Side-chain swaps in a minibinder designed against adenylate kinase

The target was a bacterial adenylate kinase, with the sequence: MIILLGAPGSGKGTQTDKLAKKLQINTVCMGDIVRNHITLGTILGTKMKSFLDRGDLVPDEIINEMFAENKPDLKKPFGAILDGFPRTIDQAKFLSSLYSDSNINIQVISLEVNDDILIQRLLDRNRSDDSIDIIKNRLITYKREIDPLLTYYQENLSIINGDSSVDDVFNRIYSALKNNT

The starting design was a 69-residue minibinder: MPKVVESVFYILSYFDDDEALKLMVKVKRLARKFEKKVEGMSEEEREKERKKFAKKLADELEEFAKESQ

Folding the sequences together gives this model.
Amino acid sequence: MIILLGAPGSGKGTQTDKLAKKLQINTVCMGDIVRNHITLGTILGTKMKSFLDRGDLVPDEIINEMFAENKPDLKKPFGAILDGFPRTIDQAKFLSSLYSDSNINIQVISLEVNDDILIQRLLDRNRSDDSIDIIKNRLITYKREIDPLLTYYQENLSIINGDSSVDDVFNRIYSALKNNT
Amino acid sequence: MPKVVESVFYILSYFDDDEALKLMVKVKRLARKFEKKVEGMSEEEREKERKKFAKKLADELEEFAKESQ
């Protein structure tokens, strides 16, 4: 199982798609899962909406349940690529419990991109005064969530510089996965 | 800052597209408007406005999810 981590604007989605094609494995994209539950009005999507309607925080358990309904099989050598899950220690522990009767091999790839580059990429896509504050807060929130997660996975972690071209970054990721196999 | 804003930003953080960022900016502006509107209101009046605000944000998130398919 491959967990791909990256801040907003890091190019994580592009790398996920390239890896899935190269390795001939499926991706589990948490953003797509969340969108589908909301759009289709599923039981979990409706529960999420009801918390929001009341002005309450959406519990992490809803995200965990949404992931569990899309739990990848591990028949392929790498199993699947996870994008957007786990993001927290609680979610990482939930993932481990979900496969507790399996001997899973987890590799974690963290794409690191300089903050100034991330801000520039995100501003190029949406320019307004309020966008700068939102972008900076997203990056702060990401770093706060990811730091404990990197420590949790440290024995299986590869940190990849994402400041280069799409192809250069892909080659670095692929080399890291091959070296750890 | 109302809890619903945190919750909406948490959900939107799963998306890395321009429409998600646009909605975050809109939510921030709506939150400022809400805070100014409820200034000086009683607790009962504030709670009514909070429920309206929460429902508006939830509806905006649902619309965002449907539009980006």
């Amino acid at each position: 199982m491959i967990i791909l981590l990256g801040a907003p604007g890091s190019g994580k989605g592009t790398q996920t798609d390239k890896l899935a094609k190269k390795l001939q494995i499926n991706t589990v994209c948490m953003g797509d899962i969340v969108r589908n539950h909301i759009t289709l009005g599923t039981i979990l999507g409706t529960k999420m909406k009801s918390f929001l309607d009341r002005g309450d925080l959406v519990p992490d358990e809803i995200i965990n349940e949404m992931f569990a309904e899309n739990k990848p099989d591990l028949k392929k050598p790498f199993g699947a690529i996870l994008d957007g899950f786990p993001r927290t220690i609680d979610q990482a522990k939930f993932l481990s419990s979900l496969y507790s009767d399996s001997n899973i091999n987890i590799q974690v790839i963290s794409l690191e991109v300089n903050d100034d580059i991330l801000i520039q990429r995100l501003l190029d896509r949406n320019r307004s005064d309020d966008s700068i504050d939102i972008i900076k807060n997203r990056l702060i929130t990401y770093k706060r969530e990811i730091d404990p997660l990197l420590t949790y996975y440290q024995e299986n972690l590869s940190i990849i510089n994402g400041d280069s071209s799409v192809d250069d970054v892909f080659n670095r990721i692929y080399s890291a996965l091959k070296n750890n196999t | 800052m109302p809890k619903v804003v945190e919750s909406v930003f948490y959900i939107l953080s799963y998306f890395d597209d321009d429409e998600a960022l646009k909605l975050m900016v809109k939510v921030k502006r709506l939150a400022r408007k809400f805070e100014k509107k409820v200034e000086g209101m009683s607790e009962e009046e504030r709670e009514k406005e909070r429920k309206k605000f929460a429902k508006k944000l939830a509806d905006e998130l649902e619309e965002f999810a449907k539009e980006s398919q």

All structures and binding changes described here were predicted by computation, and none was observed experimentally.

In round 1, the E6->R/I11->V/D18->P variant showed essentially unchanged predicted binding relative to the starting design, which remained the template, the best design so far. In the binder's first helix, the smaller V11 still lay against target M48, while R6 largely withdrew from target L57. In the second helix, P18 stayed against target R125 but could not form the aspartate's salt bridge. Binder D16 also lost its bridge to R125, so these charge pairs appeared dispensable in this combination.

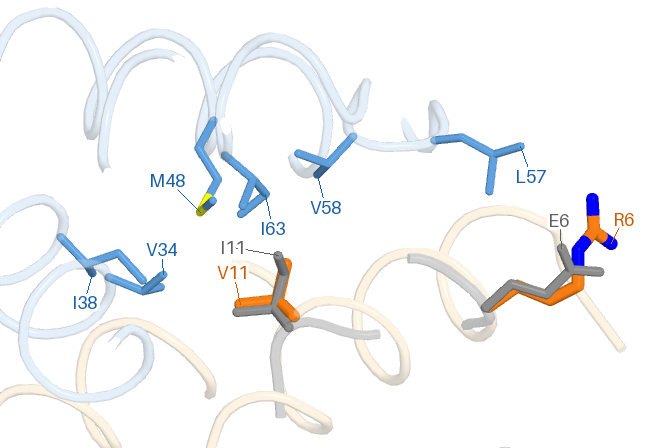
Binder swaps I11->V and E6->R near target M48, L57 and V58, with old side chains in gray, new ones in orange and target residues in blue. These views use one predicted model apiece and draw its polar contacts as dashes; the discussion ignores those that don't recur across predictions.

Following D18->P/V25->A in round 2, the binder was expected to bind about as tightly as the template. Proline again kept contact with target R125 without the salt bridge. Further along the second helix, V25 had rested on target D130 and S131, whereas the shorter alanine only grazed D130 and I134. The valine's extra bulk seemed to contribute little, and neither swap was kept.

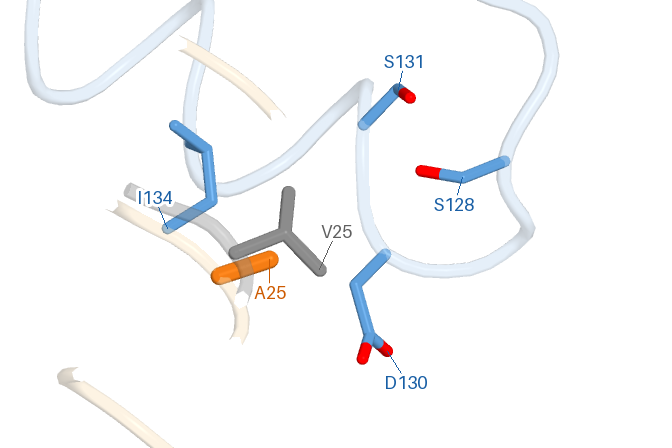
Binder swap V25->A beside target D130, S131 and I134.

The L21->M/D59->E variant of round 3, set against the template, was modelled as an equivalent binder and was not adopted. The flexible M21 preserved the leucine's contacts with target N126, I134 and I135 and also reached S131. In the third helix, D59 had paired with target K49 while lying near the like charge of target D53, but E59 made no lasting contact. The loss of an attraction may have been offset by relief of a repulsion.

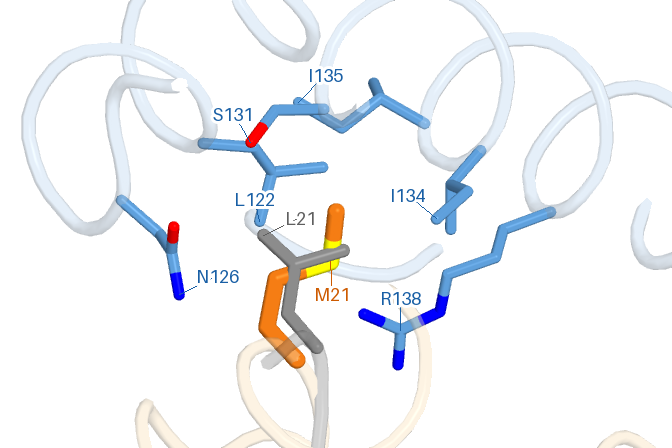
Binder swap L21->M among target N126, S131, I134 and I135.

With D18->F/V25->A/R32->L in place in round 4, the binder roughly matched the template in predicted affinity. F18 lay across target R125 and N126 in place of the salt bridge, and A25 settled against target I134. L32 lost the arginine's pairing with target D130 and found no steady partner. Exchanging these charges for nonpolar groups brought no net gain, and the template stood.

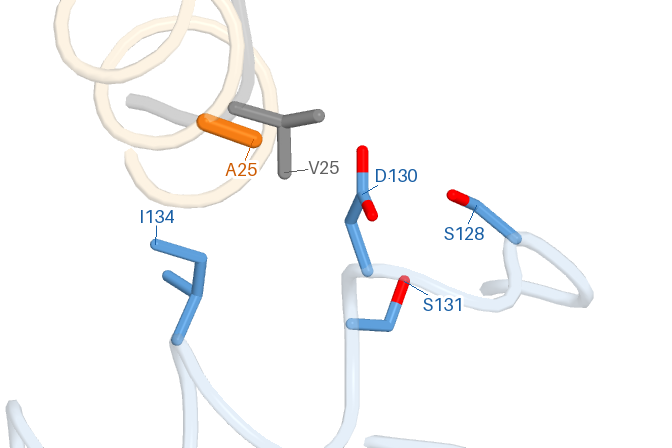
Binder swap V25->A with target S128, D130, S131 and I134.

Under K3->N/L21->Y in round 5, the computed affinity did not move appreciably. N3 touched target L57 as the lysine had. The larger Y21 retained the leucine's partners, extended to target L122 and R138, and hydrogen-bonded to R138. Losses elsewhere, including the salt bridge from binder D17 to target R35, may have cancelled this broader fit. The variant was set aside.

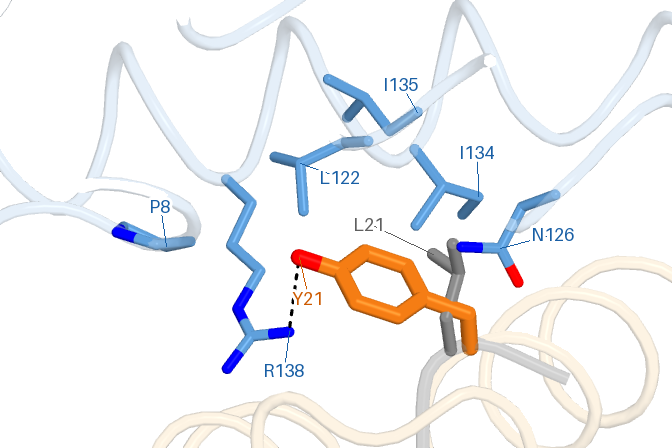
Binder swap L21->Y among target L122, N126, I134, I135 and R138.

In round 6, the S7->W/L61->E variant showed reduced predicted binding and was discarded. S7, in the first helix, had sat against target L57 and hydrogen-bonded to the backbone of V58. W7 instead met target I38 and K49, and binder K3 and Y10 lost contacts, suggesting that the indole did not fit the serine's site. In the third helix, E61 gained a salt bridge to target R35 where leucine had only brushed target L52, though its own effect could not be separated.

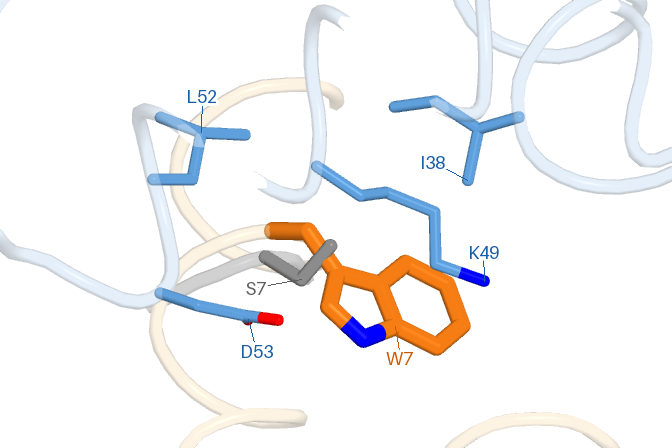
Binder swap S7->W near target I38, K49, L52 and D53, with the old binder superimposed on the new pose.

Following D18->P/L21->Y/K28->M in round 7, the binder was predicted to bind more tightly, and it became the template. P18 gave up the salt bridge to target R125 but formed a backbone hydrogen bond to N126, and Y21 again added target L122 and R138 to the leucine's contacts. M28, also in the second helix, stayed against target I134 without the lysine's bridge to D133. Since P18 and Y21 had each appeared in neutral variants, the gain may have come from M28 or from the combination.

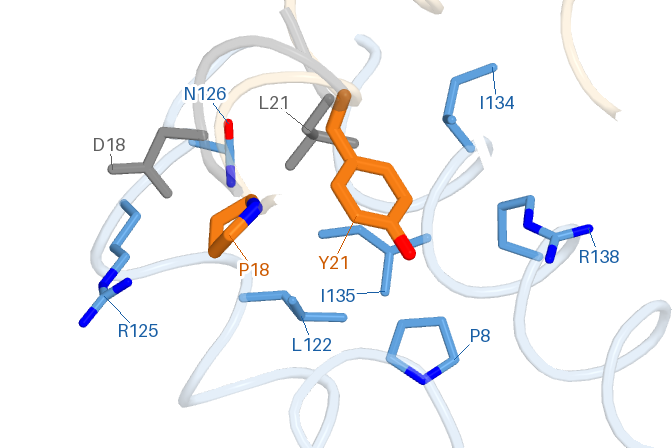
Binder swaps L21->Y and D18->P near target L122, R125, N126 and R138.

The V25->Q/A54->N variant of round 8 was, by prediction, a binder equivalent to the new template. Q25 kept the contact with target D130 and added a hydrogen bond to S131. N54, replacing a peripheral alanine in the third helix, bonded to the backbone of target D53. Such bonds may scarcely repay the loss of bonds to water, and binder Y14 also lost its bond to target Q91. Neither swap was carried forward.

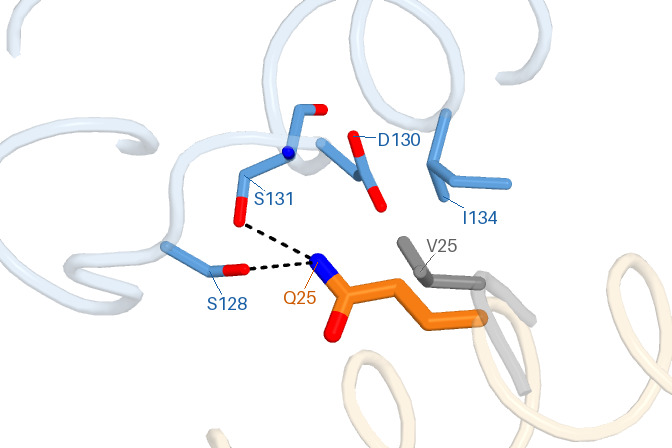
Binder swap V25->Q beside target D130, S131 and I134.

With S7->L/F15->D in place in round 9, the binder fell far below the template in predicted affinity and was rejected. L7 touched target F51, L52, L57 and V58 but could not make the serine's hydrogen bond, here to the backbone of target D56. In the loop after the first helix, F15 had covered target V34 and R35, whereas D15 formed a salt bridge to R35 and a backbone bond to target R138. The new contacts apparently could not replace the aromatic ring, the small hydroxyl side chain, or both.

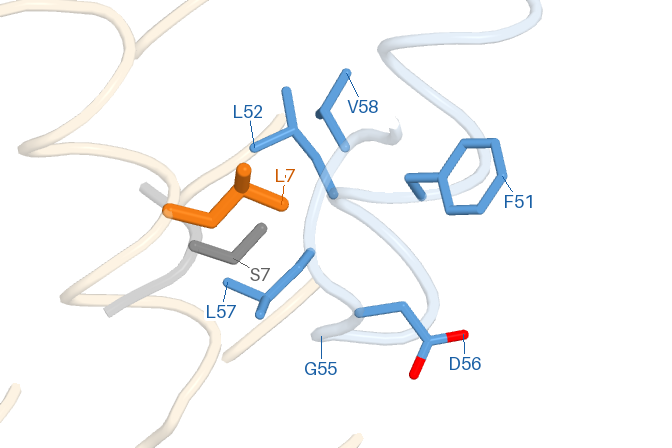
Binder swap S7->L among target F51, L52, D56, L57 and V58.

Under I11->W/S68->Q in round 10, the modelled affinity moved downward, and the template was retained. I11 had nestled among the nonpolar target residues M48, L52 and V58. W11 kept only M48 of these and reached target V34, while binder Y14 lost target I63 and Q91. Near the binder's C-terminus, Q68 made fuller contact with target R35 than serine had. An oversized side chain at position 11 seemed the likelier cause.

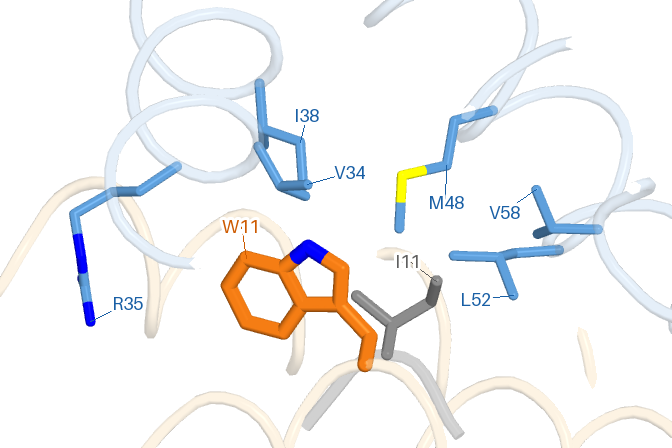
Binder swap I11->W near target V34, M48, L52 and V58.

In round 11, the E6->K/A58->R/D59->E variant showed about the same predicted binding as the template and was not kept. R58, in the third helix, preserved the alanine's contacts with target K49, L52 and D53 and added a salt bridge to D53. However, E59 again lost both the pairing with target K49 and the unfavorable approach to D53, and K6 drew back from target L57. These exchanges appeared to balance.

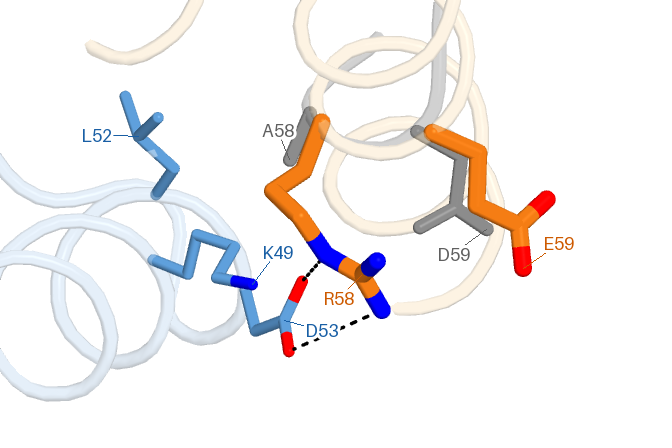
Binder swaps A58->R and D59->E opposite target K49, L52 and D53.

Following Y10->D/I11->R in round 12, the binder was expected to bind far less tightly, and both swaps were dropped. Y10 had leaned on target R87 and hydrogen-bonded to Q91. D10 paired with R87 but lost the Q91 bond and lay near the negative charge of target E145. R11 kept target M48 and V58 and exchanged L52 for I63, placing a charge in nonpolar surroundings. Removing the ring and partly burying charges probably cost more than the salt bridge returned.

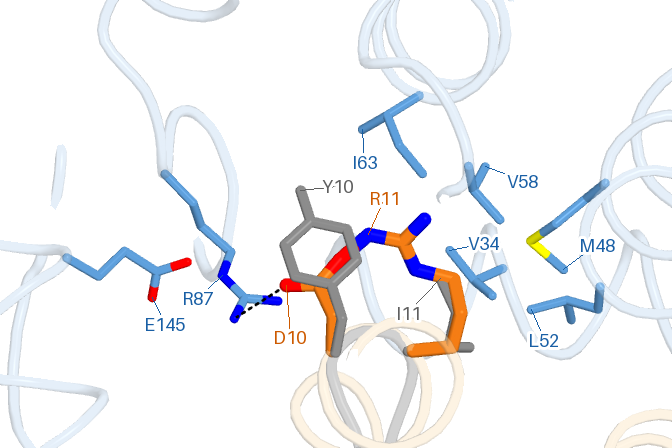
Binder swaps I11->R and Y10->D with target M48, V58, I63, R87 and E145.

The K3->R/K51->Q variant of round 13, set against the template, was a stronger binder in the prediction and replaced it. Near the binder's N-terminus, K3 had only skimmed target G55, whereas R3 formed a salt bridge with target D56. Position 51, in the third helix, had marginal contact with target D53 before and after. The reach of the guanidinium group offered a plausible explanation, although neither swap was tested alone.

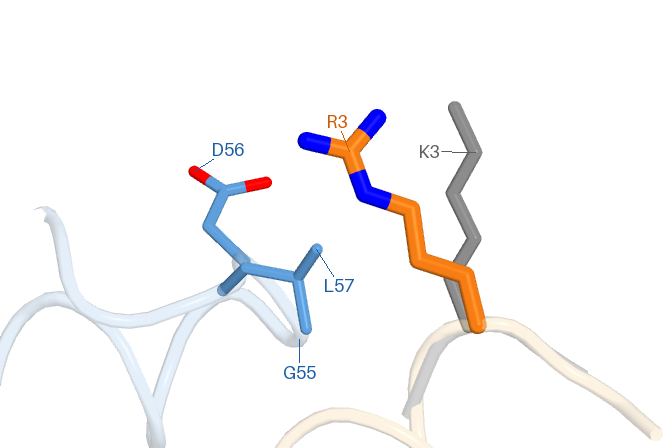
Binder swap K3->R beside target G55, D56 and L57.

With Y21->W/L61->I in place in round 14, the binder matched the template in computed affinity, and the template stayed. W21 touched target L122 and R138 in addition to N126, I134 and I135, but tyrosine had reached the same residues in earlier models, so the larger ring probably offered little that was new. I61, like the leucine, remained at the fringe of the interface near target L52.

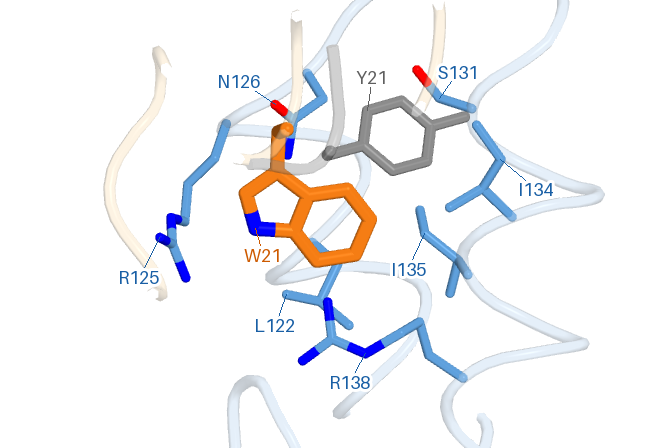
Binder swap Y21->W among target L122, N126, I134, I135 and R138.

Under V4->A/A65->M in round 15, the predicted affinity moved upward, and the variant became the template. Late in the third helix, M65 kept the alanine's backbone hydrogen bond to target R35 and its contact with I38, and also laid its longer side chain against R35. A4 loosened the valine's contact with target G55, while binder Y14 gained target G31 and V34. The methionine's added packing may have helped, as may a resettling of the first helix.

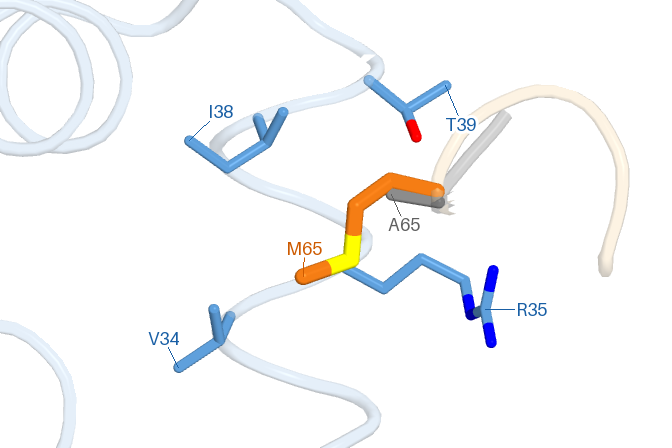
Binder swap A65->M near target V34, R35, I38 and T39.

In round 16, the S13->E/F15->D/M24->W variant showed reduced predicted binding and was not adopted. E13 replaced the serine's hydrogen bonds to target R87 and R138 with salt bridges but approached target E145. D15 again traded aromatic packing for a bridge to target R35, and W24 kept target R138 while exchanging I134 for P8. Binder D16 lost its bridges to target R125 and R138. Both variants containing D15 had fared worse, which implicated the loss of phenylalanine without proving it.

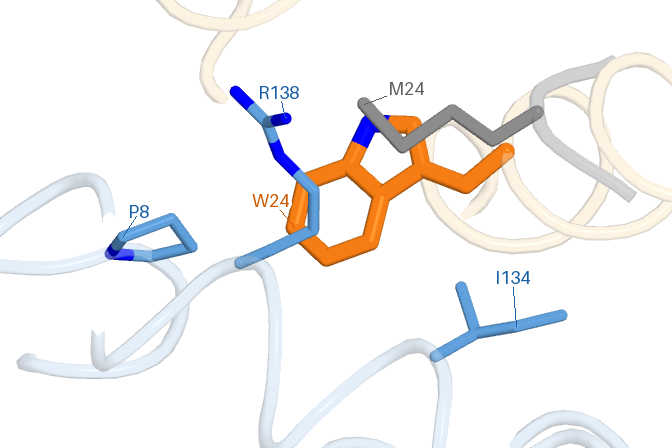
Binder swap M24->W with target P8, I134 and R138.

The best design overall came from round 15 and was predicted to bind far better than the starting design. It carried K3->R/V4->A/D18->P/L21->Y/K28->M/K51->Q/A65->M, giving the sequence: MPRAVESVFYILSYFDDPEAYKLMVKVMRLARKFEKKVEGMSEEEREKERQKFAKKLADELEEFMKESQ

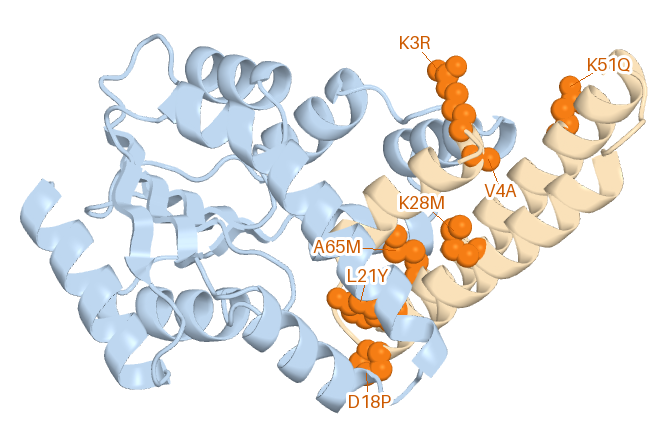
The final complex, with the target in pale blue, the binder in pale orange and side chains that differ from the start as orange spheres.

Overall, the predictions favored preserving the core of the binder's first helix and the following loop. In the confidently modelled final interface, aromatic Y10 met target R87 and Q91, Y14 met target M30, G31, V34, G84 and R87, and F15 met target G31 and R35. Small hydroxyl side chains at binder positions 7 and 13 supplied hydrogen bonds, a medium aliphatic residue at 11 suited target M48 and V58, and acidic D16 paired with target R125 and R138.

Around this core, the favored designs placed tyrosine at binder position 21, against target L122, N126, I134, I135 and R138, and methionine at 65, against target R35 and I38. Binder A58 and E62 held the third helix near target K49. Binder P18, M28 and R3 also accompanied gains, although each arrived with other swaps and the bridge from R3 to target D56 did not persist in the final model. The predictions disfavored variants with bulky residues at binder position 7, tryptophan or arginine at 11, or aspartate in place of the rings at 10 and 15. Despite the many arginines on this face of the target, variants that gained salt bridges at the expense of aromatic packing were consistently predicted to bind more weakly.